The target is a YbgC/FadM family acyl-CoA thioesterase from Paracoccaceae, or possibly one domain of it.

Target sequence: MTHECRFRVYYEDTDMAGVMYYANHLKFMERGRSEAVAAAGIDQATLLAGQGLAFVVRRVEIDYHSPARFGEELRVLTRMLRIGGASIEMAQELRVRDRLVASARVTVACMTASGGIGRLSAEIRQALAGLGAGSA

Starting binder, a 66-residue miniprotein: MRREKRFTRKALIRLDNGYLYVGNVYVVPSDDDTIKSVRIDFDEAVRSSEAWEFLNFALRQFFRRR

Here is the predicted structure of the unmutated complex.
């Protein structure tokens, strides 16, 4: 299952010509990942405060297909590709209506309060699997 | 045949809490001075909000054309 959320592009997200600047694609994608995780029932603030665990990014790969512009509504699509014991791979897309703006693969790891690699509990892995994995 | 240029650049980001992050940025530019793709490999994992700040910093260095 693919999670979707939507955001409007404002001038603060763009260059002087009203075109969204490359780093801001990652900003919207992060919001999409946060919303997808929350929709799965995972409260990241509680996870940190109660278990000392946080989700952190290890790798981002992003392809830029077309620009996004001031005033457009971005659809942020997030789906799980792989859920491992200590890491998660997600596929994300940004779209304006049906036009592909950007596509990405993001590798997220779990980090402990002491700075080490944390492991994803069975409960967390099952919750994330409920978001729907990409099919082969 | 298109000519694509890729480069690797280490970038350092100092955060208000004193953390310092290092990573590699691989940029594949297009011929028209736009970016086709980016890969970021962090030496240490970072929070998602820090990943976009890292990219912003790295791209500013790339586009300065030193």
């Amino acid at each position: 299952m693919t999670h979707e959320c939507r955001f409007r592009v404002y001038y603060e997200d763009t260059d002087m010509a009203g075109v969204m600047y490359y780093a801001n694609h990652l900003k919207f994608m992060e919001r999409g990942r946060s919303e997808a995780v929350a929709a799965a029932g995972i409260d990241q603030a509680t996870l940190l405060a109660g278990q000392g665990l946080a989700f952190v990014v290890r790798r981002v790969e992003i392809d830029y297909h077309s620009p996004a512009r001031f005033g457009e509504e971005l659809r942020v699509l997030t789906r799980m590709l792989r859920i491992g014991g200590a890491s998660i791979e997600m596929a994300q897309e940004l779209r304006v209506r049906d036009r592909l703006v950007a596509s990405a693969r993001v590798t997220v790891a779990c980090m402990t309060a002491s700075g080490g690699i944390g492991r994803l509990s069975a409960e967390i892995r099952q919750a994330l699997a409920g978001l729907g994995a990409g099919s082969a | 045949m298109r000519r694509e240029k890729r480069f690797t650049r280490k970038a350092l980001i100092r955060l208000d809490n004193g953390y310092l992050y290092v990573g590699n940025v691989y940029v594949v530019p297009s011929d028209d001075d736009t970016i086709k793709s980016v890969r970021i490999d962090f030496d240490e994992a970072v929070r998602s909000s820090e990943a976009w700040e890292f990219l912003n910093f790295a791209l500013r260095q790339f586009f300065r054309r030193r």

The site combines a target strand, V56 to Y64, with helical residues Y22, A23, L26, K27, E30 and R33, and with M111 on another strand. The starting binder pairs its third strand with the target strand through backbone hydrogen bonds and lays its helix against the helical residues.

All structures, and all verdicts on whether a mutation helps, hurts or preserves binding, come from computation rather than measurement. Mutations are in the binder, and each design is compared with its parent, the best design so far.

## Design 1

I35M + F42Y + A45W is expected to reduce affinity. In the parent, binder I35 rests on target Y22 and Y64, while F42 and A45 cover the target's V56 to R58 stretch. The mutant cannot be placed reliably. Added bulk may crowd the strand, but no single mutation can be blamed.

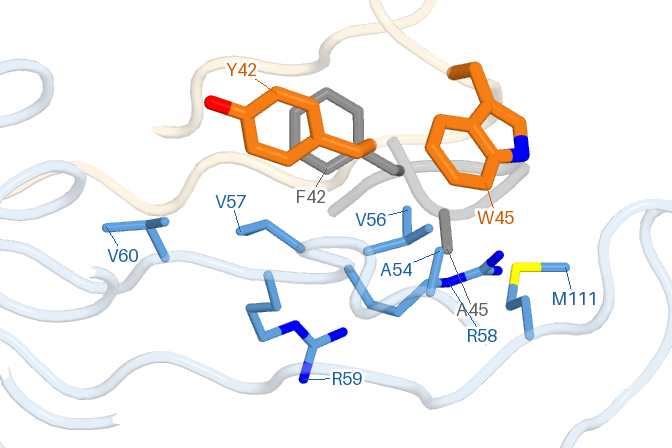
F42Y and A45W near target V56 to V60 and M111, with old side chains gray, new ones orange and target residues blue. Dashes in these pictures mark polar contacts in a single prediction; the text follows the consensus of the predictions, so the two can differ.

## Design 2

V38Y + R39I + I40D comes out far behind in the prediction. The parent's V38 and I40 pair with the backbone of target I62 and V60, and its R39 lies against target E61. No dependable pose emerges. Aspartate is a poor strand former and costly to bury, which could contribute, as could the larger tyrosine.

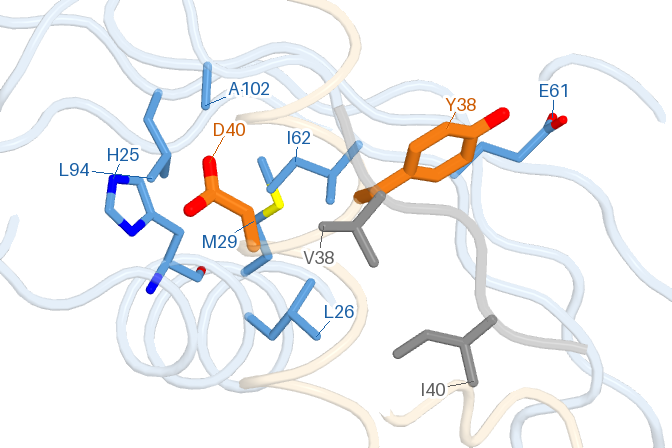
V38Y and I40D laid onto the parent's pose, near target L26, M29, E61 and I62.

## Design 3

For I35L + S37D + I40Y, the predicted effect is strongly negative, and the binding mode becomes uncertain. Binder S37 lies against target D63, so aspartate would bring like charges together. Tyrosine also adds a ring where binder I40 pairs with target V60. These possible causes cannot be separated.

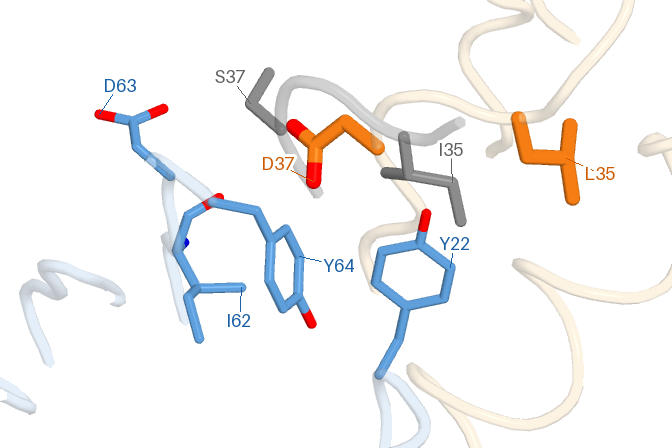
I35L and S37D laid onto the parent's pose, beside target Y22 and I62 to Y64.

## Design 4

N56P is computed to be unfavorable. The parent's N56 touches target A23 from within the binder helix, whereas the mutant has no well-defined placement. Proline lacks a backbone NH and probably distorts that helix.

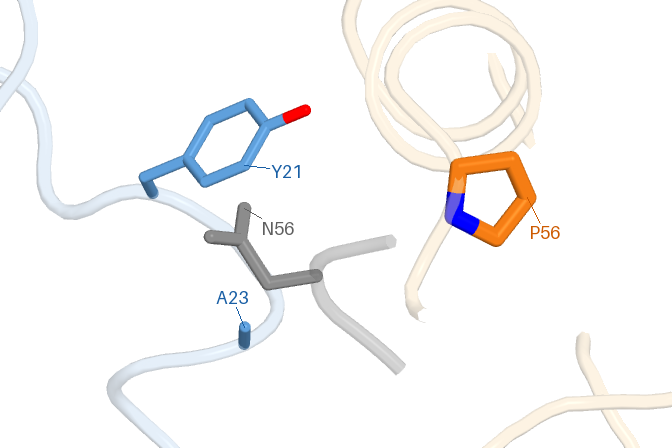
N56P laid onto the parent's pose, near target Y21 and A23.

## Design 5

F42H comes out behind in the prediction. Binder F42 lies on target V57 and R58 and pairs with the R58 backbone; with histidine, the pose is unreliable. The smaller, more polar ring likely covers this surface less well.

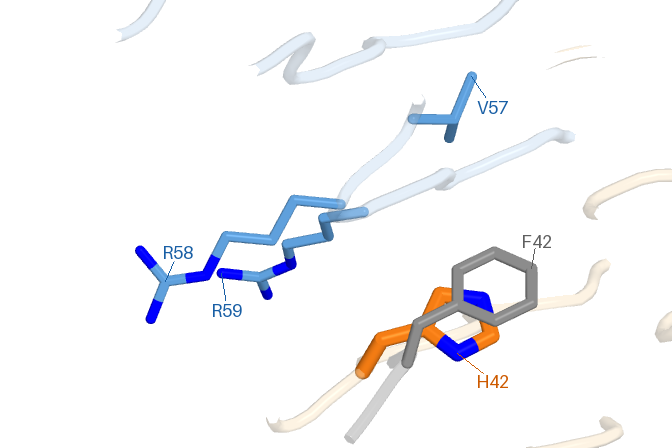
F42H beside target V57, R58 and R59.

## Design 6

S49N leaves predicted affinity about the same. Both serine and asparagine only graze target E30, so this helix position seems to contribute little.

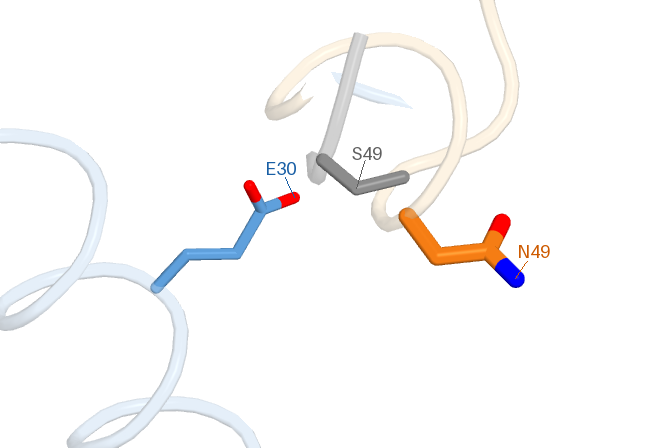
S49N near target E30.

## Design 7

V38W is expected to reduce affinity. Binder V38 pairs with the backbone of target I62 and nestles against target Y64, but the mutant yields no trustworthy complex. Tryptophan is probably too large, consistent with the loss in the design containing V38Y.

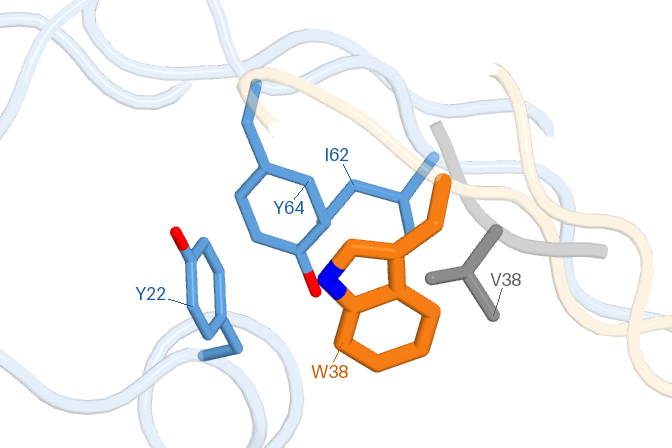
V38W laid onto the parent's pose, among target Y22, I62 and Y64.

## Design 8

The predicted effect of F54A is strongly positive, and this design becomes the parent. Neither side chain makes steady contact with the target. Elsewhere, however, binder V38 gains packing against target I62, and binder I40 against target V60. Removing the ring may let the binder's helix and strand settle more snugly into the site.

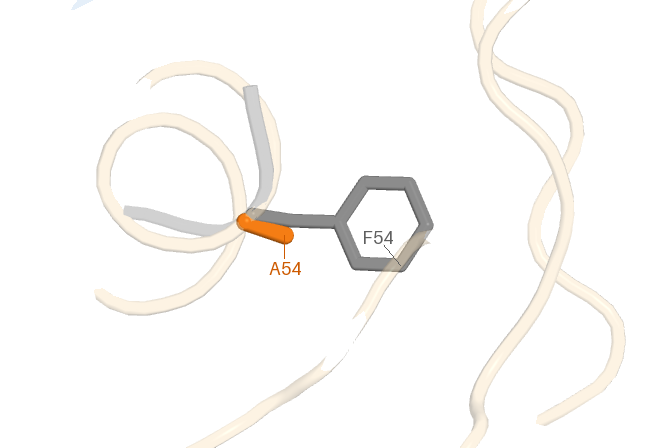
F54A, with no target residue close enough to draw.

## Design 9

K36Q comes out far behind in the prediction. Lysine and glutamine make the same backbone hydrogen bond with target Y64, so the contacts do not explain the loss. The missing positive charge might matter, but that is conjecture.

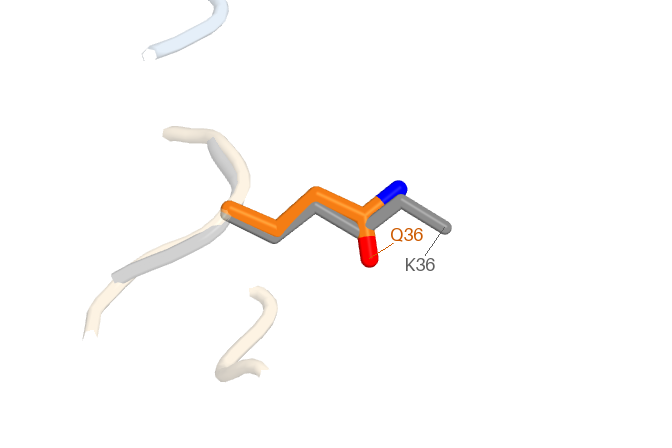
K36Q, with no target residue near enough to show.

## Design 10

I40F + V46W + F63V is computed to be highly unfavorable. The parent's I40 fits against target V60, its V46 pairs with the backbone of target V57, and its F63 leans on target Y22. The mutant's position cannot be established. Crowding along the strand and reduced cover for Y22 are both plausible causes.

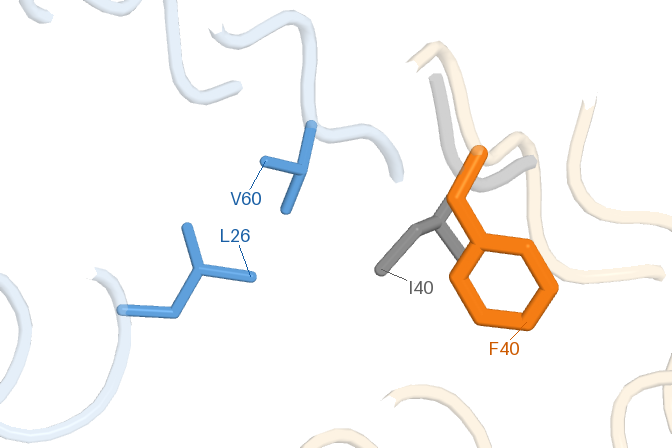
I40F beside target L26 and V60.

## Design 11

With I40M, predicted affinity is essentially unchanged, and the parent stays. Methionine keeps both the backbone pairing and the packing with target V60. A flexible nonpolar chain appears acceptable here, whereas aspartate, tyrosine and phenylalanine have appeared only in losing combinations.

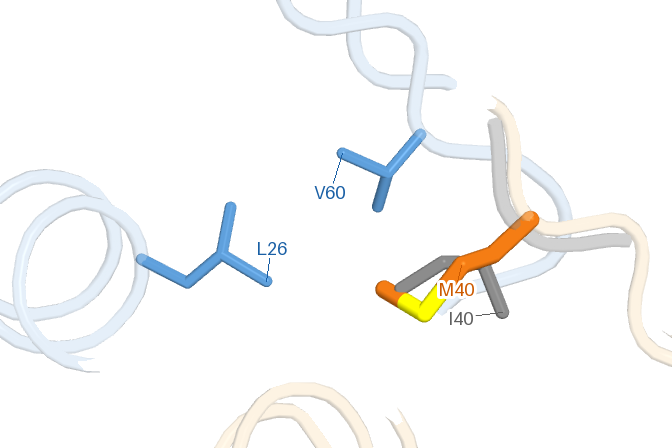
I40M beside target L26 and V60.

## Design 12

A45G is expected to enhance affinity and is carried forward. Alanine in this binder loop sits on target V56, while glycine only brushes V56, V57 and R58. Meanwhile, binder D43 gains a hydrogen bond, involving backbone, to target R58. Glycine's conformational freedom may let the loop follow the target strand better.

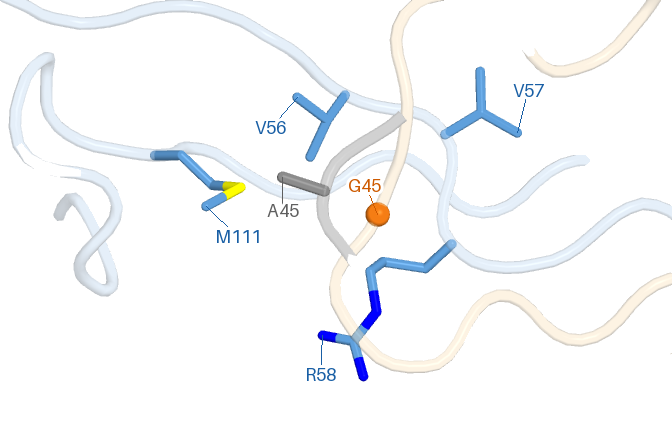
A45G near target V56, V57, R58 and M111.

## Design 13

D33E is computed to be neutral. This binder loop position keeps its charge and has no persistent target contact in either form.

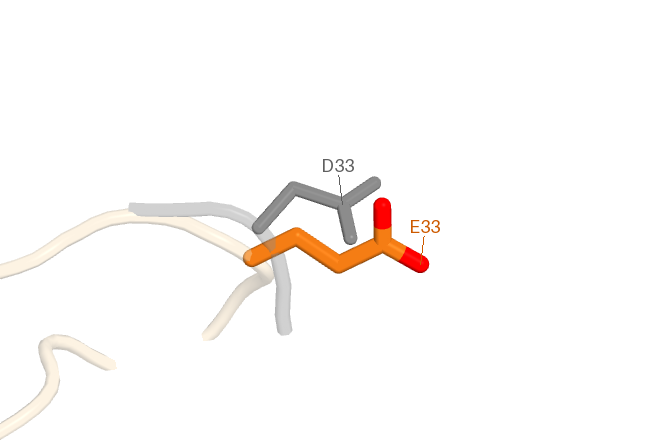
D33E, with no target residue in drawing range.

## Design 14

D43Q comes out level with the parent in the prediction. Glutamine gives up the binder's recently gained hydrogen bond to target R58 and hardly reaches that residue. The bond therefore seems dispensable, and is unlikely to be the whole explanation for A45G.

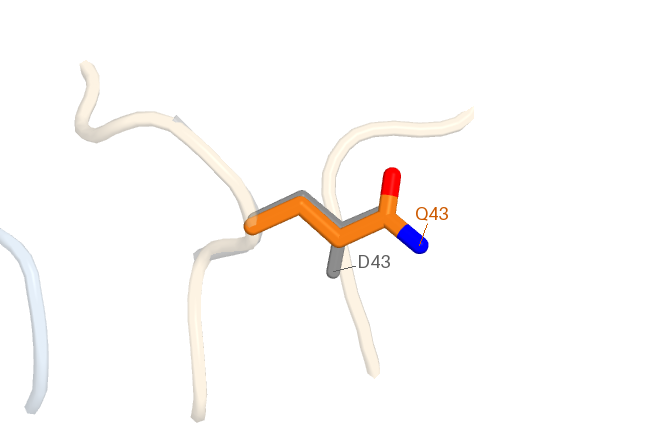
D43Q, with no target residue close enough to appear.

## Design 15

R39V + I40L + W52V comes out ahead in the prediction and becomes the parent. Binder V39 still touches target E61 but removes a positive charge near target R59. Binder L40 preserves the pairing and packing with target V60. On the helix, V52 loses tryptophan's hydrogen bond to target N24, keeps contact with A23 and K27, and adds L26.

Packing of binder V38 on target I62 and of binder A51 on target V57 is lost. Reduced repulsion and a compact helix contact may outweigh these losses, though the credit belongs to the combination.

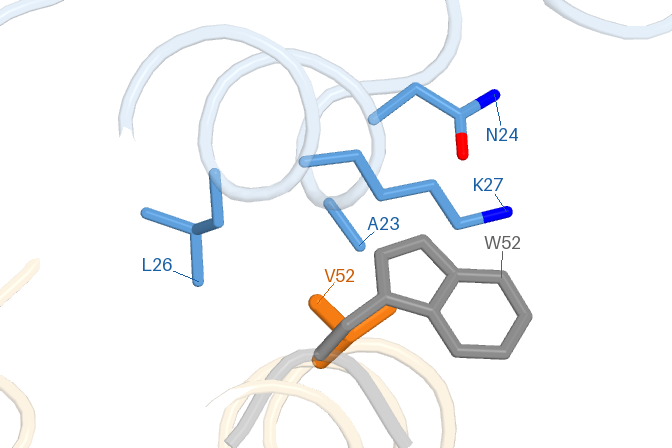
W52V among target A23, N24, L26 and K27.

## Design 16

For Y19R, the predicted effect is negative. Neither residue, on the binder's second strand, engages the target steadily. Binder V38 regains target I62, but binder F42 loses target V57, and V52 and N56 both lose target A23. Tyrosine may support the fold that positions these contacts.

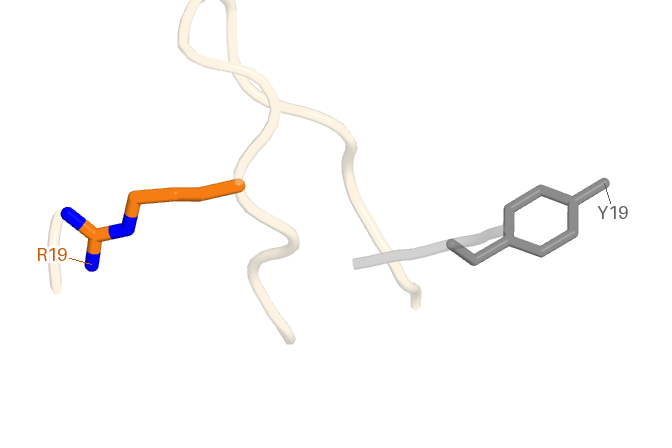
Y19R, with the parent laid onto the new pose and no target residue close enough to draw.

## Design 17

L55F makes no appreciable difference to predicted affinity and is not kept. Leucine contacts target A23 and L26, and phenylalanine also reaches target Y22 and Y64. However, binder V52 and N56 lose contact with target A23, so the ring seems to trade one patch of packing for another.

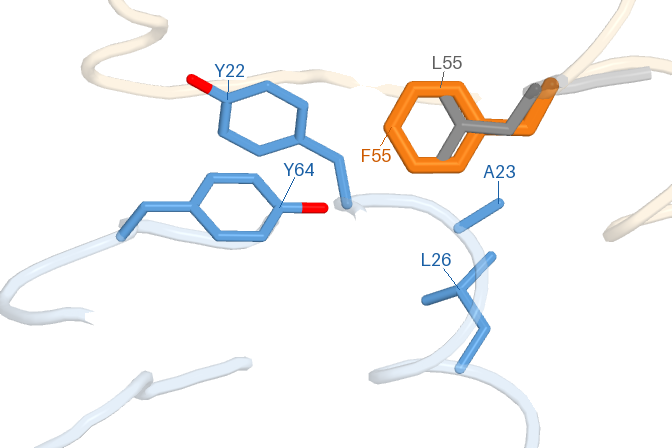
L55F among target Y22, A23, L26 and Y64.

## What the target wants

The best design overall is design 15, carrying R39V + I40L + A45G + W52V + F54A. It comes out far ahead of the start in the prediction, with a confidently modelled interface.

Final binder: MRREKRFTRKALIRLDNGYLYVGNVYVVPSDDDTIKSVVLDFDEGVRSSEAVEALNFALRQFFRRR

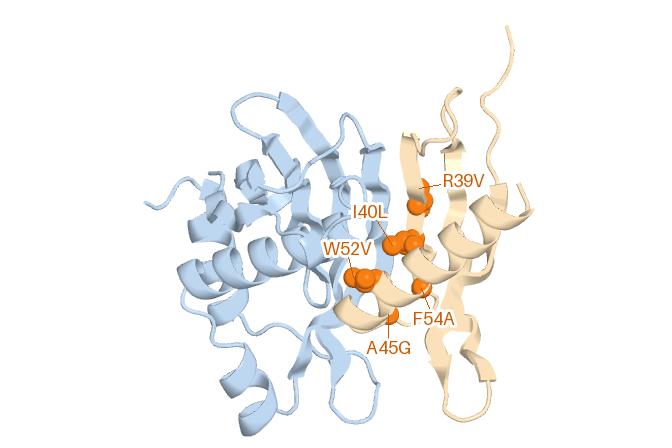
The final complex, with the target pale blue, the binder pale orange and side chains that differ from the start as orange spheres.

The predictions favor a binder that extends the target's sheet, with K36, V38, L40, F42 and V46 pairing with the backbone of target Y64, I62, V60, R58 and V57, respectively. Along this edge they favor lysine at 36, a small hydrophobic residue at 38, an aliphatic chain or methionine at 40, phenylalanine at 42 and glycine at 45. Uncharged V39 and the salt bridge from binder D41 suit target R59, although neither was tested alone.

The other half of the modelled interface is largely nonpolar. Binder V52, L55 and N56 cover target A23, with V52 and L55 also on L26, while binder I35, L59 and F63 surround target Y22. Positions without steady target contact matter too: alanine is preferred to phenylalanine at binder 54, and tyrosine to arginine at 19.

The predictions argue against proline in the contact helix, tryptophan at 38, histidine at 42 and glutamine at 36. Rings at 40 and acids at 37 or 40 are suspect, but only on the evidence of combined mutations.